# Tuning a minibinder against a bacterial DUF1330 protein

The target was a DUF1330 domain-containing protein from bacteria.

Target sequence: MTYERIMGLNVIDDAEYQKYRAGMEPILNSMGGAFGFDFRVSEVLRSKSADPINRVFTIDFPSEEVMNQFFSHPDYLILKEQYLDHAVNSRTIISMHKKSD

Starting binder sequence: QRPPSEEEKARFQELAEELLGPENRELARRLFEEVVKSPFLFYSWYRFLQRLEEGGIDDKSAAELYALAKAALNQ

Here is the predicted structure of the unmutated complex.
Amino acid sequence: MTYERIMGLNVIDDAEYQKYRAGMEPILNSMGGAFGFDFRVSEVLRSKSADPINRVFTIDFPSEEVMNQFFSHPDYLILKEQYLDHAVNSRTIISMHKKSD
Amino acid sequence: QRPPSEEEKARFQELAEELLGPENRELARRLFEEVVKSPFLFYSWYRFLQRLEEGGIDDKSAAELYALAKAALNQ
Repeated sequence: MTYERIMGLNVIDDAEYQKYRAGMEPILNSMGGAFGFDFRVSEVLRSKSADPINRVFTIDFPSEEVMNQFFSHPDYLILKEQYLDHAVNSRTIISMHKKSD
Repeated sequence: QRPPSEEEKARFQELAEELLGPENRELARRLFEEVVKSPFLFYSWYRFLQRLEEGGIDDKSAAELYALAKAALNQ
């Protein structure tokens, strides 16, 4: 059983976003989490959000508890503040759900 | 991760207050209450506070901790 989050982003600085990904992914993996799918969006045909979306990805955790711990981890938050917050000007949570595998 | 001892909990709170300063005592308390719910999260933050203390208690460390504590509390 895993817990999955599907995210849509408006990435405005790809180089800084890549620095964020490079720093956070080892932390994520150390906690049993992983990225699943990762897409650049060529065209949005329909969206419930007014925010632009040019990147869509999935991120999986062993549980909702581990997900909450990851996003509150100080090493993660340092990377978010240093890189993510100015590399991305909007974030859309498309879905969060339990996933049977 | 074993549950934190009462001594470790007390030291955490002391460090957070020292780093944030007296005007941010409430923020330090809220951070502790949130992270103590999980031994993993508690020790992750405890190590971070210890690193800040080792680097010197100054305005930069205080601002960094303030920003991160606010983010962790999802305020």

None of these binders was made or tested; their structures and binding effects are all computed predictions.

## Mutant 1: A67R

Incorporating A67R was predicted to boost affinity. On binder helix 4, alanine had only grazed the target's E81, whereas arginine lay against it and formed a salt bridge. A long, positively charged side chain probably suited this acidic neighbor, which a methyl group could hardly reach. The mutant became the running best.

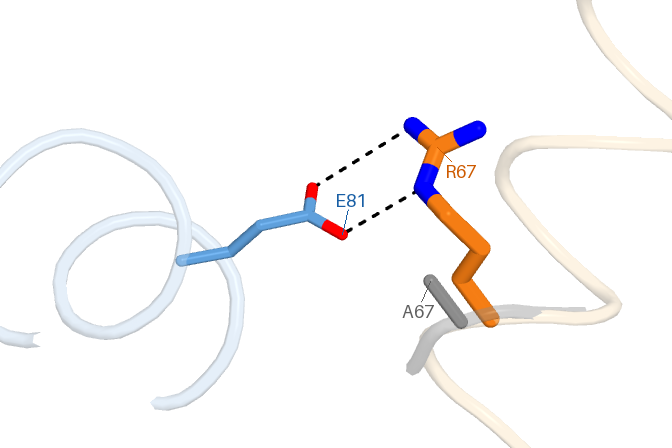
A67R beside target E81, with the old side chain in gray, the new one in orange and the target residue in blue. The close-ups each come from a single predicted structure, whose polar contacts are dashed; only those that persist from model to model count as bonds in the text.

## Mutant 2: E34K

The E34K mutant was compared with the running best, and its predicted binding was better. The glutamate on binder helix 2 had made no lasting contact with the target. Lysine, which is longer and can donate hydrogen bonds, formed one to target S72, a likely source of the gain. E34K joined A67R in the running best.

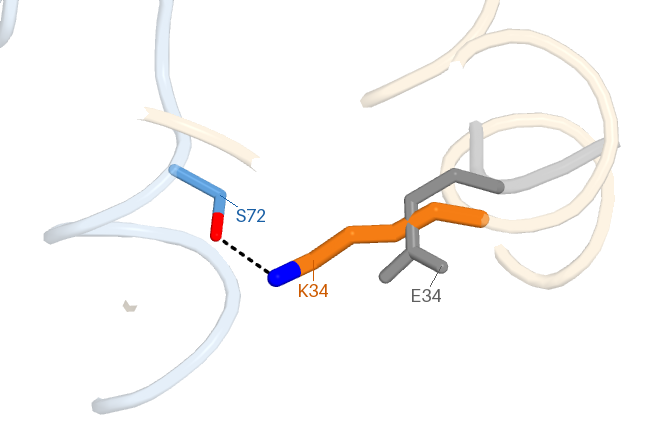
E34K with target S72.

## Mutant 3: L68M

With L68M made, recognition of the target was expected to deteriorate. Leucine on binder helix 4 had rested against target L77 and I78. Methionine kept both and also reached target P74, but binder A71 lost its contact with L77. The longer, more flexible chain may have fitted this hydrophobic patch less neatly, despite touching more of it. Leucine stayed.

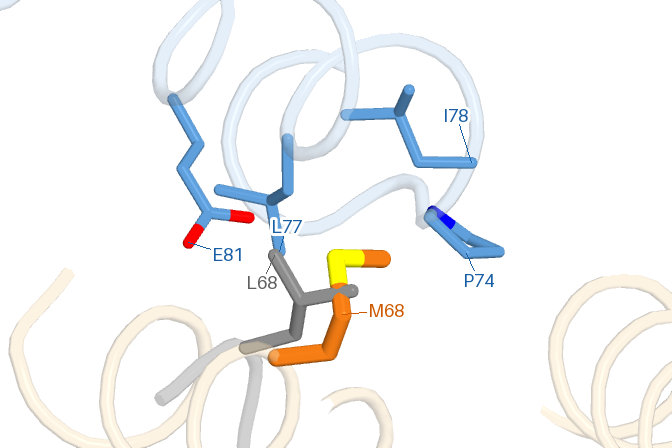
L68M among target P74, L77, I78 and E81.

## Mutant 4: E7A

For E7A, the computed binding verdict was neutral. Neither glutamate nor alanine at this site on binder helix 1 had a steady partner on the target, so removing the charge presumably mattered little to the interface. The mutation was not carried forward.

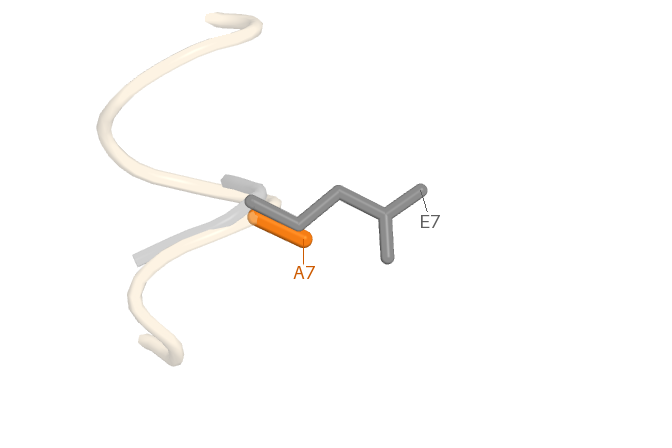
E7A, with no target residue near enough to draw.

## Mutant 5: F40E, R67E and L68V

The set F40E, R67E and L68V was predicted to underperform the running best by a wide margin. In a binder loop, F40 had lain against target M31 and H73, while glutamate only brushed target Q69. On helix 4, R67E replaced the salt bridge to target E81 with two neighboring negative charges, and V68 touched target P74 and L77 but gave up I78.

Binder K34 also lost its hydrogen bond to target S72, and binder S44 its packing against P74. Charge repulsion and poorer hydrophobic cover were both plausible causes, but their shares could not be separated. The set was discarded.

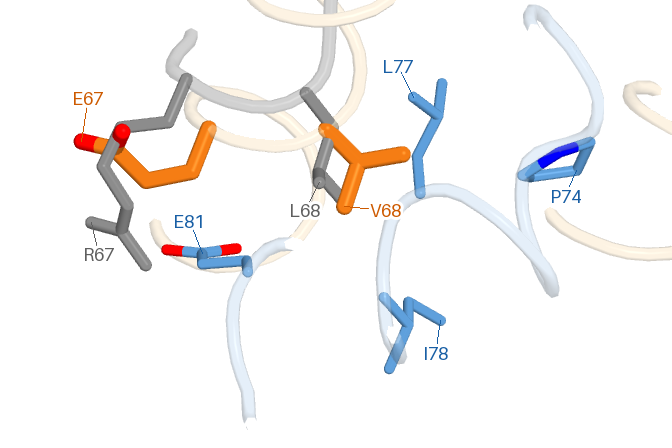
L68V and R67E with target P74, L77, I78 and E81.

## Mutant 6: F48Y

Incorporating F48Y was predicted to leave affinity about the same. On binder helix 3, either ring sat against target P74 and I78. The shared aromatic surface seemed to do the work, with the added hydroxyl finding no hydrogen-bond partner on the target. The running best was unchanged.

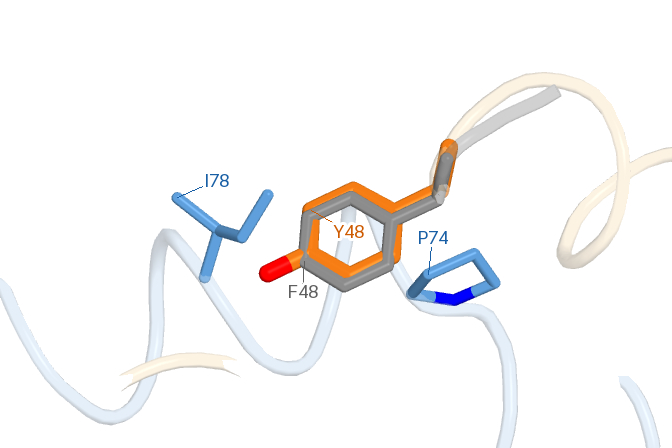
F48Y beside target P74 and I78.

## Mutant 7: L41S, W45I and A72Y

The mutant carrying L41S, W45I and A72Y was weighed against the running best, and its modelled binding was far worse. On binder helix 3, L41 had contacted target Q69 and S72, while W45 had hydrogen-bonded to the S72 backbone and covered target P74 and L77. Binder A72, on helix 4, had lightly touched S72 and L77.

The mutant could not be placed reliably on the target, so its contacts were unknown. Serine offers less packing surface, isoleucine lacks tryptophan's ring NH, and tyrosine needs much more room than alanine. Any of these could have contributed, and none was kept.

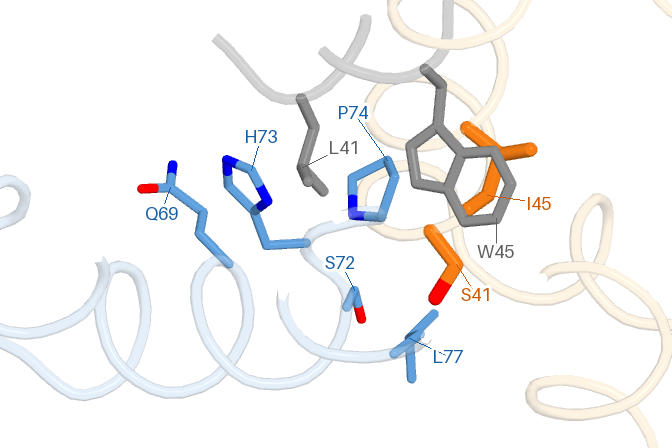
W45I and L41S with target Q69, S72, H73, P74 and L77.

## Mutant 8: A71Y

With A71Y in place, recognition was predicted to weaken. Alanine on binder helix 4 had sat against target L77, and tyrosine touched both L77 and target E81. The contacts alone did not explain the decline, although the large ring may have been awkward to accommodate. Alanine was retained.

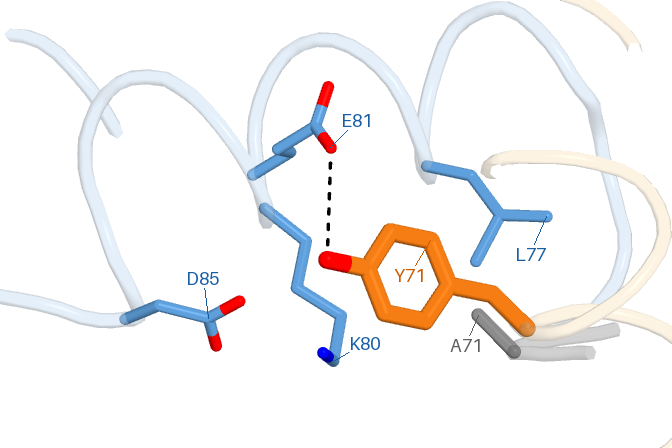
A71Y near target L77, K80, E81 and D85.

## Mutant 9: L68Y

For L68Y, the predicted binding verdict was unfavorable. Tyrosine on binder helix 4 preserved leucine's contacts with target L77 and I78, and added packing and a hydrogen bond to target E81. As with methionine, reaching further did not help, which suggested that leucine's compact shape mattered more than extra contacts. The mutation was dropped.

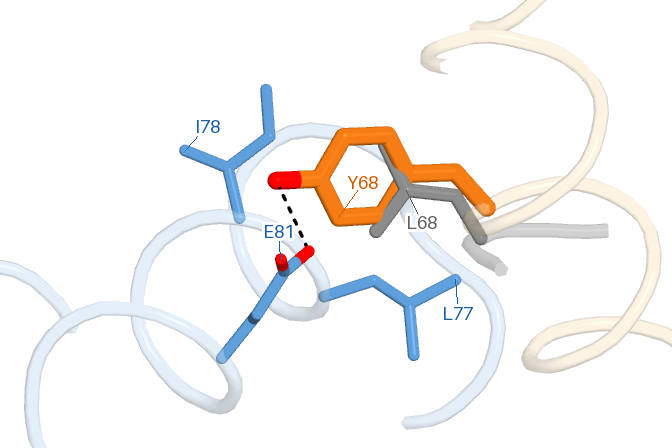
L68Y with target L77, I78 and E81.

## Mutant 10: F40V

F40V roughly matched the running best in predicted binding. The phenylalanine in the binder loop had leaned on target M31 and H73, whereas valine only skimmed target M31 and Q69. The ring's packing was apparently dispensable, at least with a smaller hydrophobic residue in its place. F40 stayed.

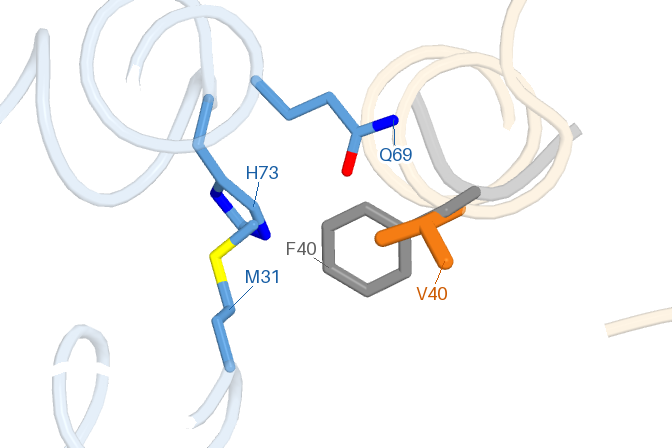
F40V near target M31, Q69 and H73.

## Mutant 11: F40Y, W45S and R67Y

Incorporating F40Y, W45S and R67Y was predicted to reduce affinity sharply, and no dependable bound arrangement emerged. F40Y added a hydroxyl to the loop ring that had met target M31 and H73. W45S removed the helix 3 indole that had bonded to the target's S72 backbone and covered P74 and L77. R67Y took away the helix 4 charge that had paired with target E81. Losing packing and polar anchors together may have been too much, though no single mutation could be blamed. All were discarded.

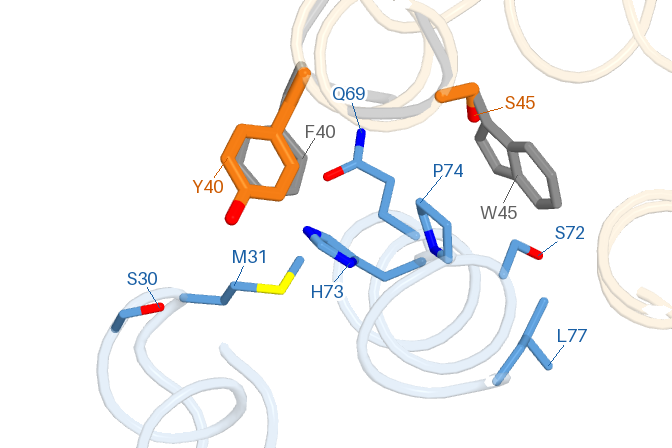
F40Y and W45S laid onto the earlier design's pose, with target residues including M31, S72, H73, P74 and L77.

## Mutant 12: A72T

The A72T mutant was set against the running best, and its computed binding was far worse. Alanine on binder helix 4 had made only glancing contact with target S72 and L77, while threonine hydrogen-bonded to the S72 backbone. That new bond gave no explanation for the loss. Threonine branches close to the main chain, so it may have crowded the site or suited the helix poorly. Alanine remained.

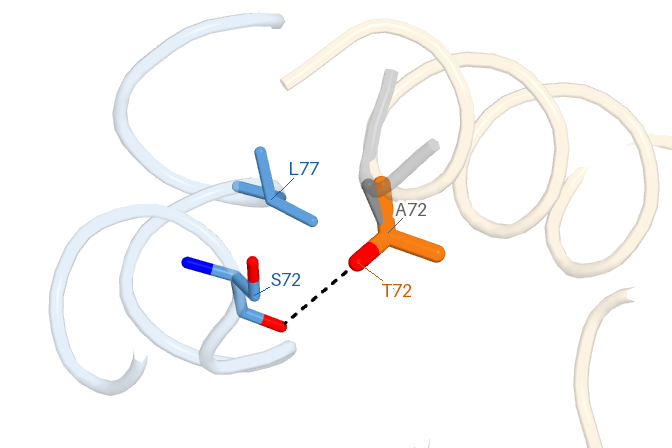
Binder mutation A72T beside target S72 and L77.

## Mutant 13: R51I, R67V and Q75M

With R51I, R67V and Q75M made together, recognition was expected to deteriorate severely. Binder R51 on helix 3 and R67 on helix 4 had formed salt bridges to target D75 and E81, respectively, and the binder's terminal Q75 had rested on target F71. The mutant's position on the target was too uncertain to assign contacts. Its hydrophobic replacements could not pair with acidic residues, a plausible cost, but the individual effects were unresolved. The set was not kept.

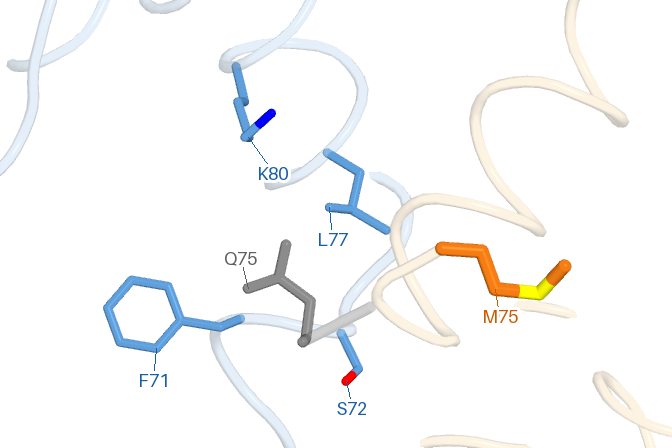
Q75M laid onto the earlier design's pose, with target F71, S72, L77 and K80.

## Mutant 14: L41S

For L41S alone, the modelled binding verdict was unfavorable. Leucine on binder helix 3 had pressed against target Q69 and S72, but serine scarcely reached Q69. Binder Q75 gained contact with S72, while binder K34 lost its hydrogen bond to it. Leucine's bulk may therefore have both filled space and supported a nearby polar contact. L41 was retained.

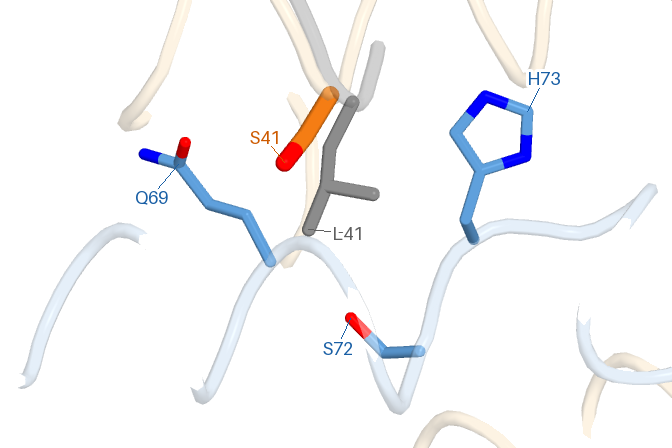
L41S with target Q69, S72 and H73.

## Mutant 15: S44P, F48Y and S61A

The set S44P, F48Y and S61A was predicted to outperform the running best. On binder helix 3, proline gave up serine's hydrogen bond to target H73 but still lay against H73 and P74, and Y48 kept the ring contacts with target P74 and I78. Position 61, on helix 4, had no steady target contact before or after.

Nearby contacts shifted. Binder F40 left H73, gained target V66 and made a backbone hydrogen bond to target Q69, while binder S38 lost its own bond to Q69. Binder L41 picked up H73.

Proline's rigidity might have reseated the neighboring loop, and alanine might have steadied helix 4. F48Y had been neutral alone, but the other two were never isolated, so the gain belonged to the set. All three entered the running best.

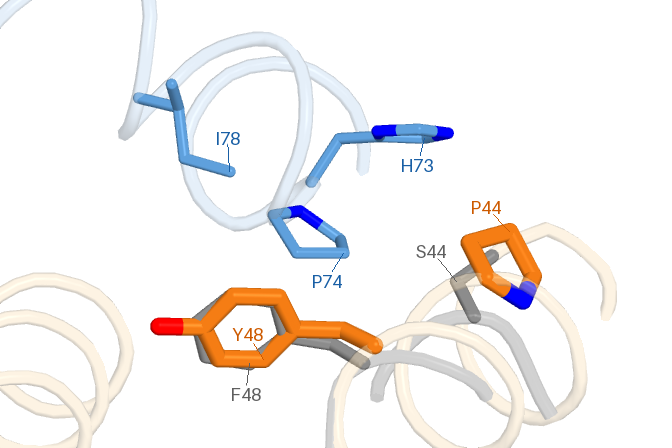
S44P and F48Y beside target H73, P74 and I78.

## Mutant 16: N74S

Incorporating N74S was not predicted to alter affinity appreciably. Neither side chain at this site on binder helix 4 held a contact with the target. The hydrogen bond to target Q69 passed from the binder's F40 backbone back to S38, apparently an even trade. The mutation was left out.

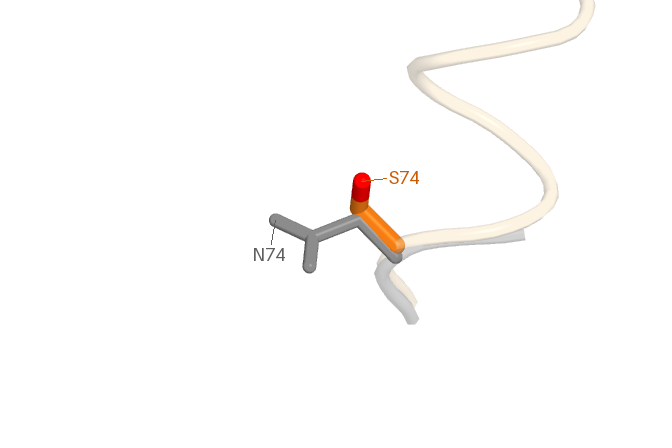
Binder mutation N74S, with no target residue within drawing range.

## Mutant 17: L41T

The L41T mutant was compared with the running best, and its predicted binding was much worse. Leucine on binder helix 3 had spanned target Q69, S72 and H73, of which threonine kept only Q69. Binder K34 lost its hydrogen bond to S72, and binder S38 and F40 lost their packing against target Q69 and M31, respectively. Added packing between binder R67 and target E81 did not compensate. As with serine, a smaller polar residue seemed to unsettle its neighbors, and leucine stayed.

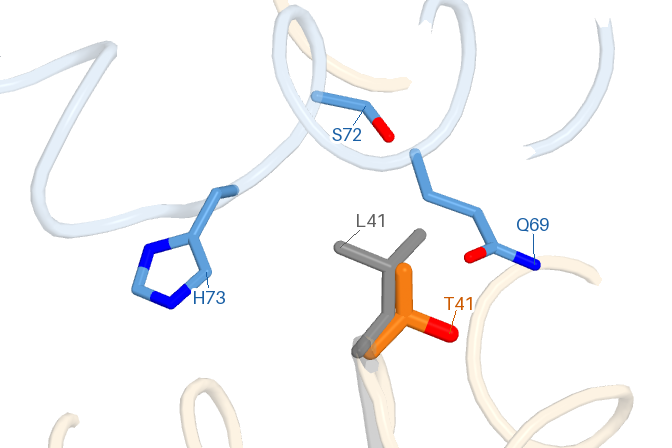
L41T with target Q69, S72 and H73.

## Mutant 18: K34N, W45I and A71I

With K34N, W45I and A71I introduced, recognition was predicted to fall steeply, and the modelled complex was unreliable. K34 on binder helix 2 and W45 on helix 3 had both hydrogen-bonded to target S72, with W45 also covering target P74. A71 on helix 4 had met target L77. Asparagine's shorter reach, the missing indole and the extra bulk at position 71 were all possible causes. None was carried forward.

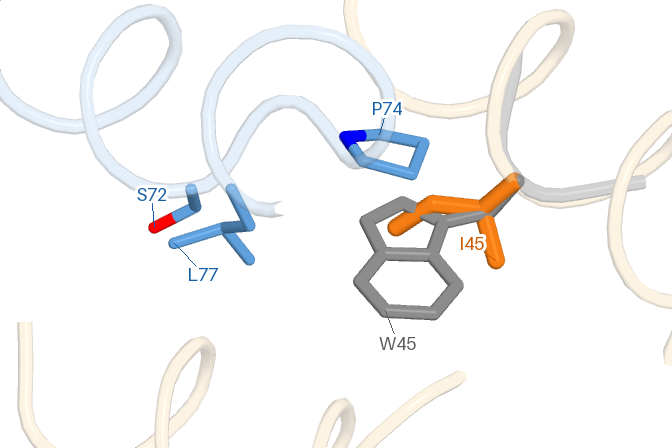
W45I with target S72, P74 and L77.

## Mutant 19: K34A

For K34A, the computed binding verdict was strongly unfavorable. Lysine on binder helix 2 had hydrogen-bonded to target S72. Alanine made no lasting contact, and the binder sat differently on the target. Together with the gain from E34K, this suggested that lysine helped to set the binder's orientation. K34 was kept.

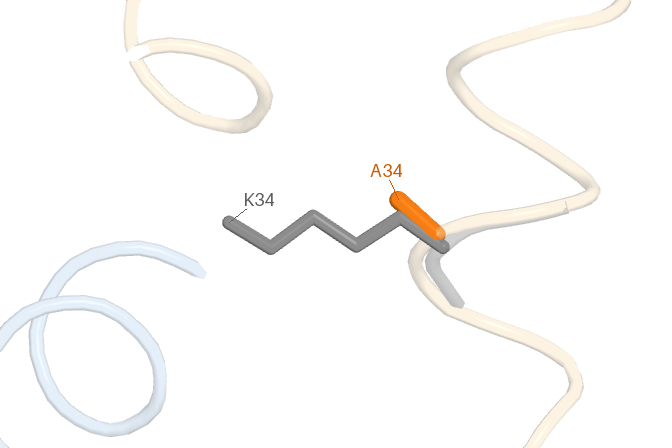
K34A with the old binder laid onto the new pose and no target residue close enough to draw.

## The final design

The overall best was mutant 15, which carried E34K, S44P, F48Y, S61A and A67R. It was predicted to bind far better than the starting design, and its interface was modelled with confidence.

Final binder sequence: QRPPSEEEKARFQELAEELLGPENRELARRLFEKVVKSPFLFYPWYRYLQRLEEGGIDDKAAAELYRLAKAALNQ

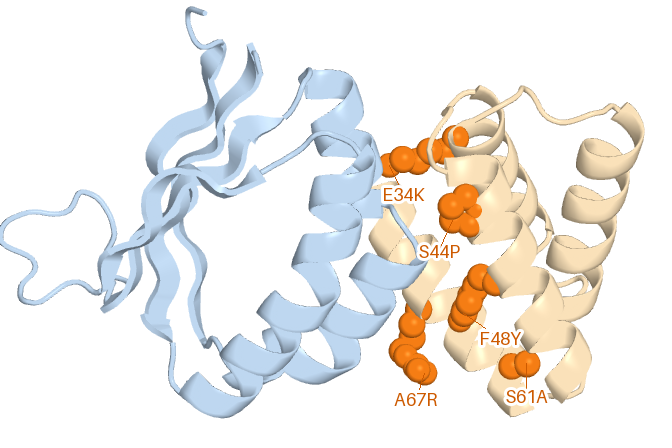
The whole final complex, with the target in pale blue, the binder in pale orange and side chains that differ from the start as orange spheres.

## What this target wants from a binder

The predictions favored a hydrophobic center flanked by long side chains making polar contacts. The clearest gains came from binder K34, donating a hydrogen bond to target S72, and binder R67, pairing with target E81. Leucine was preferred at binder position 41, against target Q69, S72 and H73, and at position 68, against target L77 and I78. Alanine was favored over the larger residues tried at binder positions 71 and 72.

Binder W45 combined a hydrogen bond to the target's S72 backbone with cover for P74 and looked worth preserving, although it was only replaced alongside other mutations. Binder P44 and A61 were supported only as a set with Y48. There was more freedom at binder position 48, which accepted either phenylalanine or tyrosine, and at position 40, which tolerated valine.

On the binder, the predictions argued against alanine at 34, small polar residues at 41, methionine or tyrosine at 68, added bulk at 71 or 72 and, less directly, a negative charge at 67. Several mutants gained a contact or hydrogen bond yet lost predicted affinity, so a side chain's fit appeared to matter more than how much of the target it touched.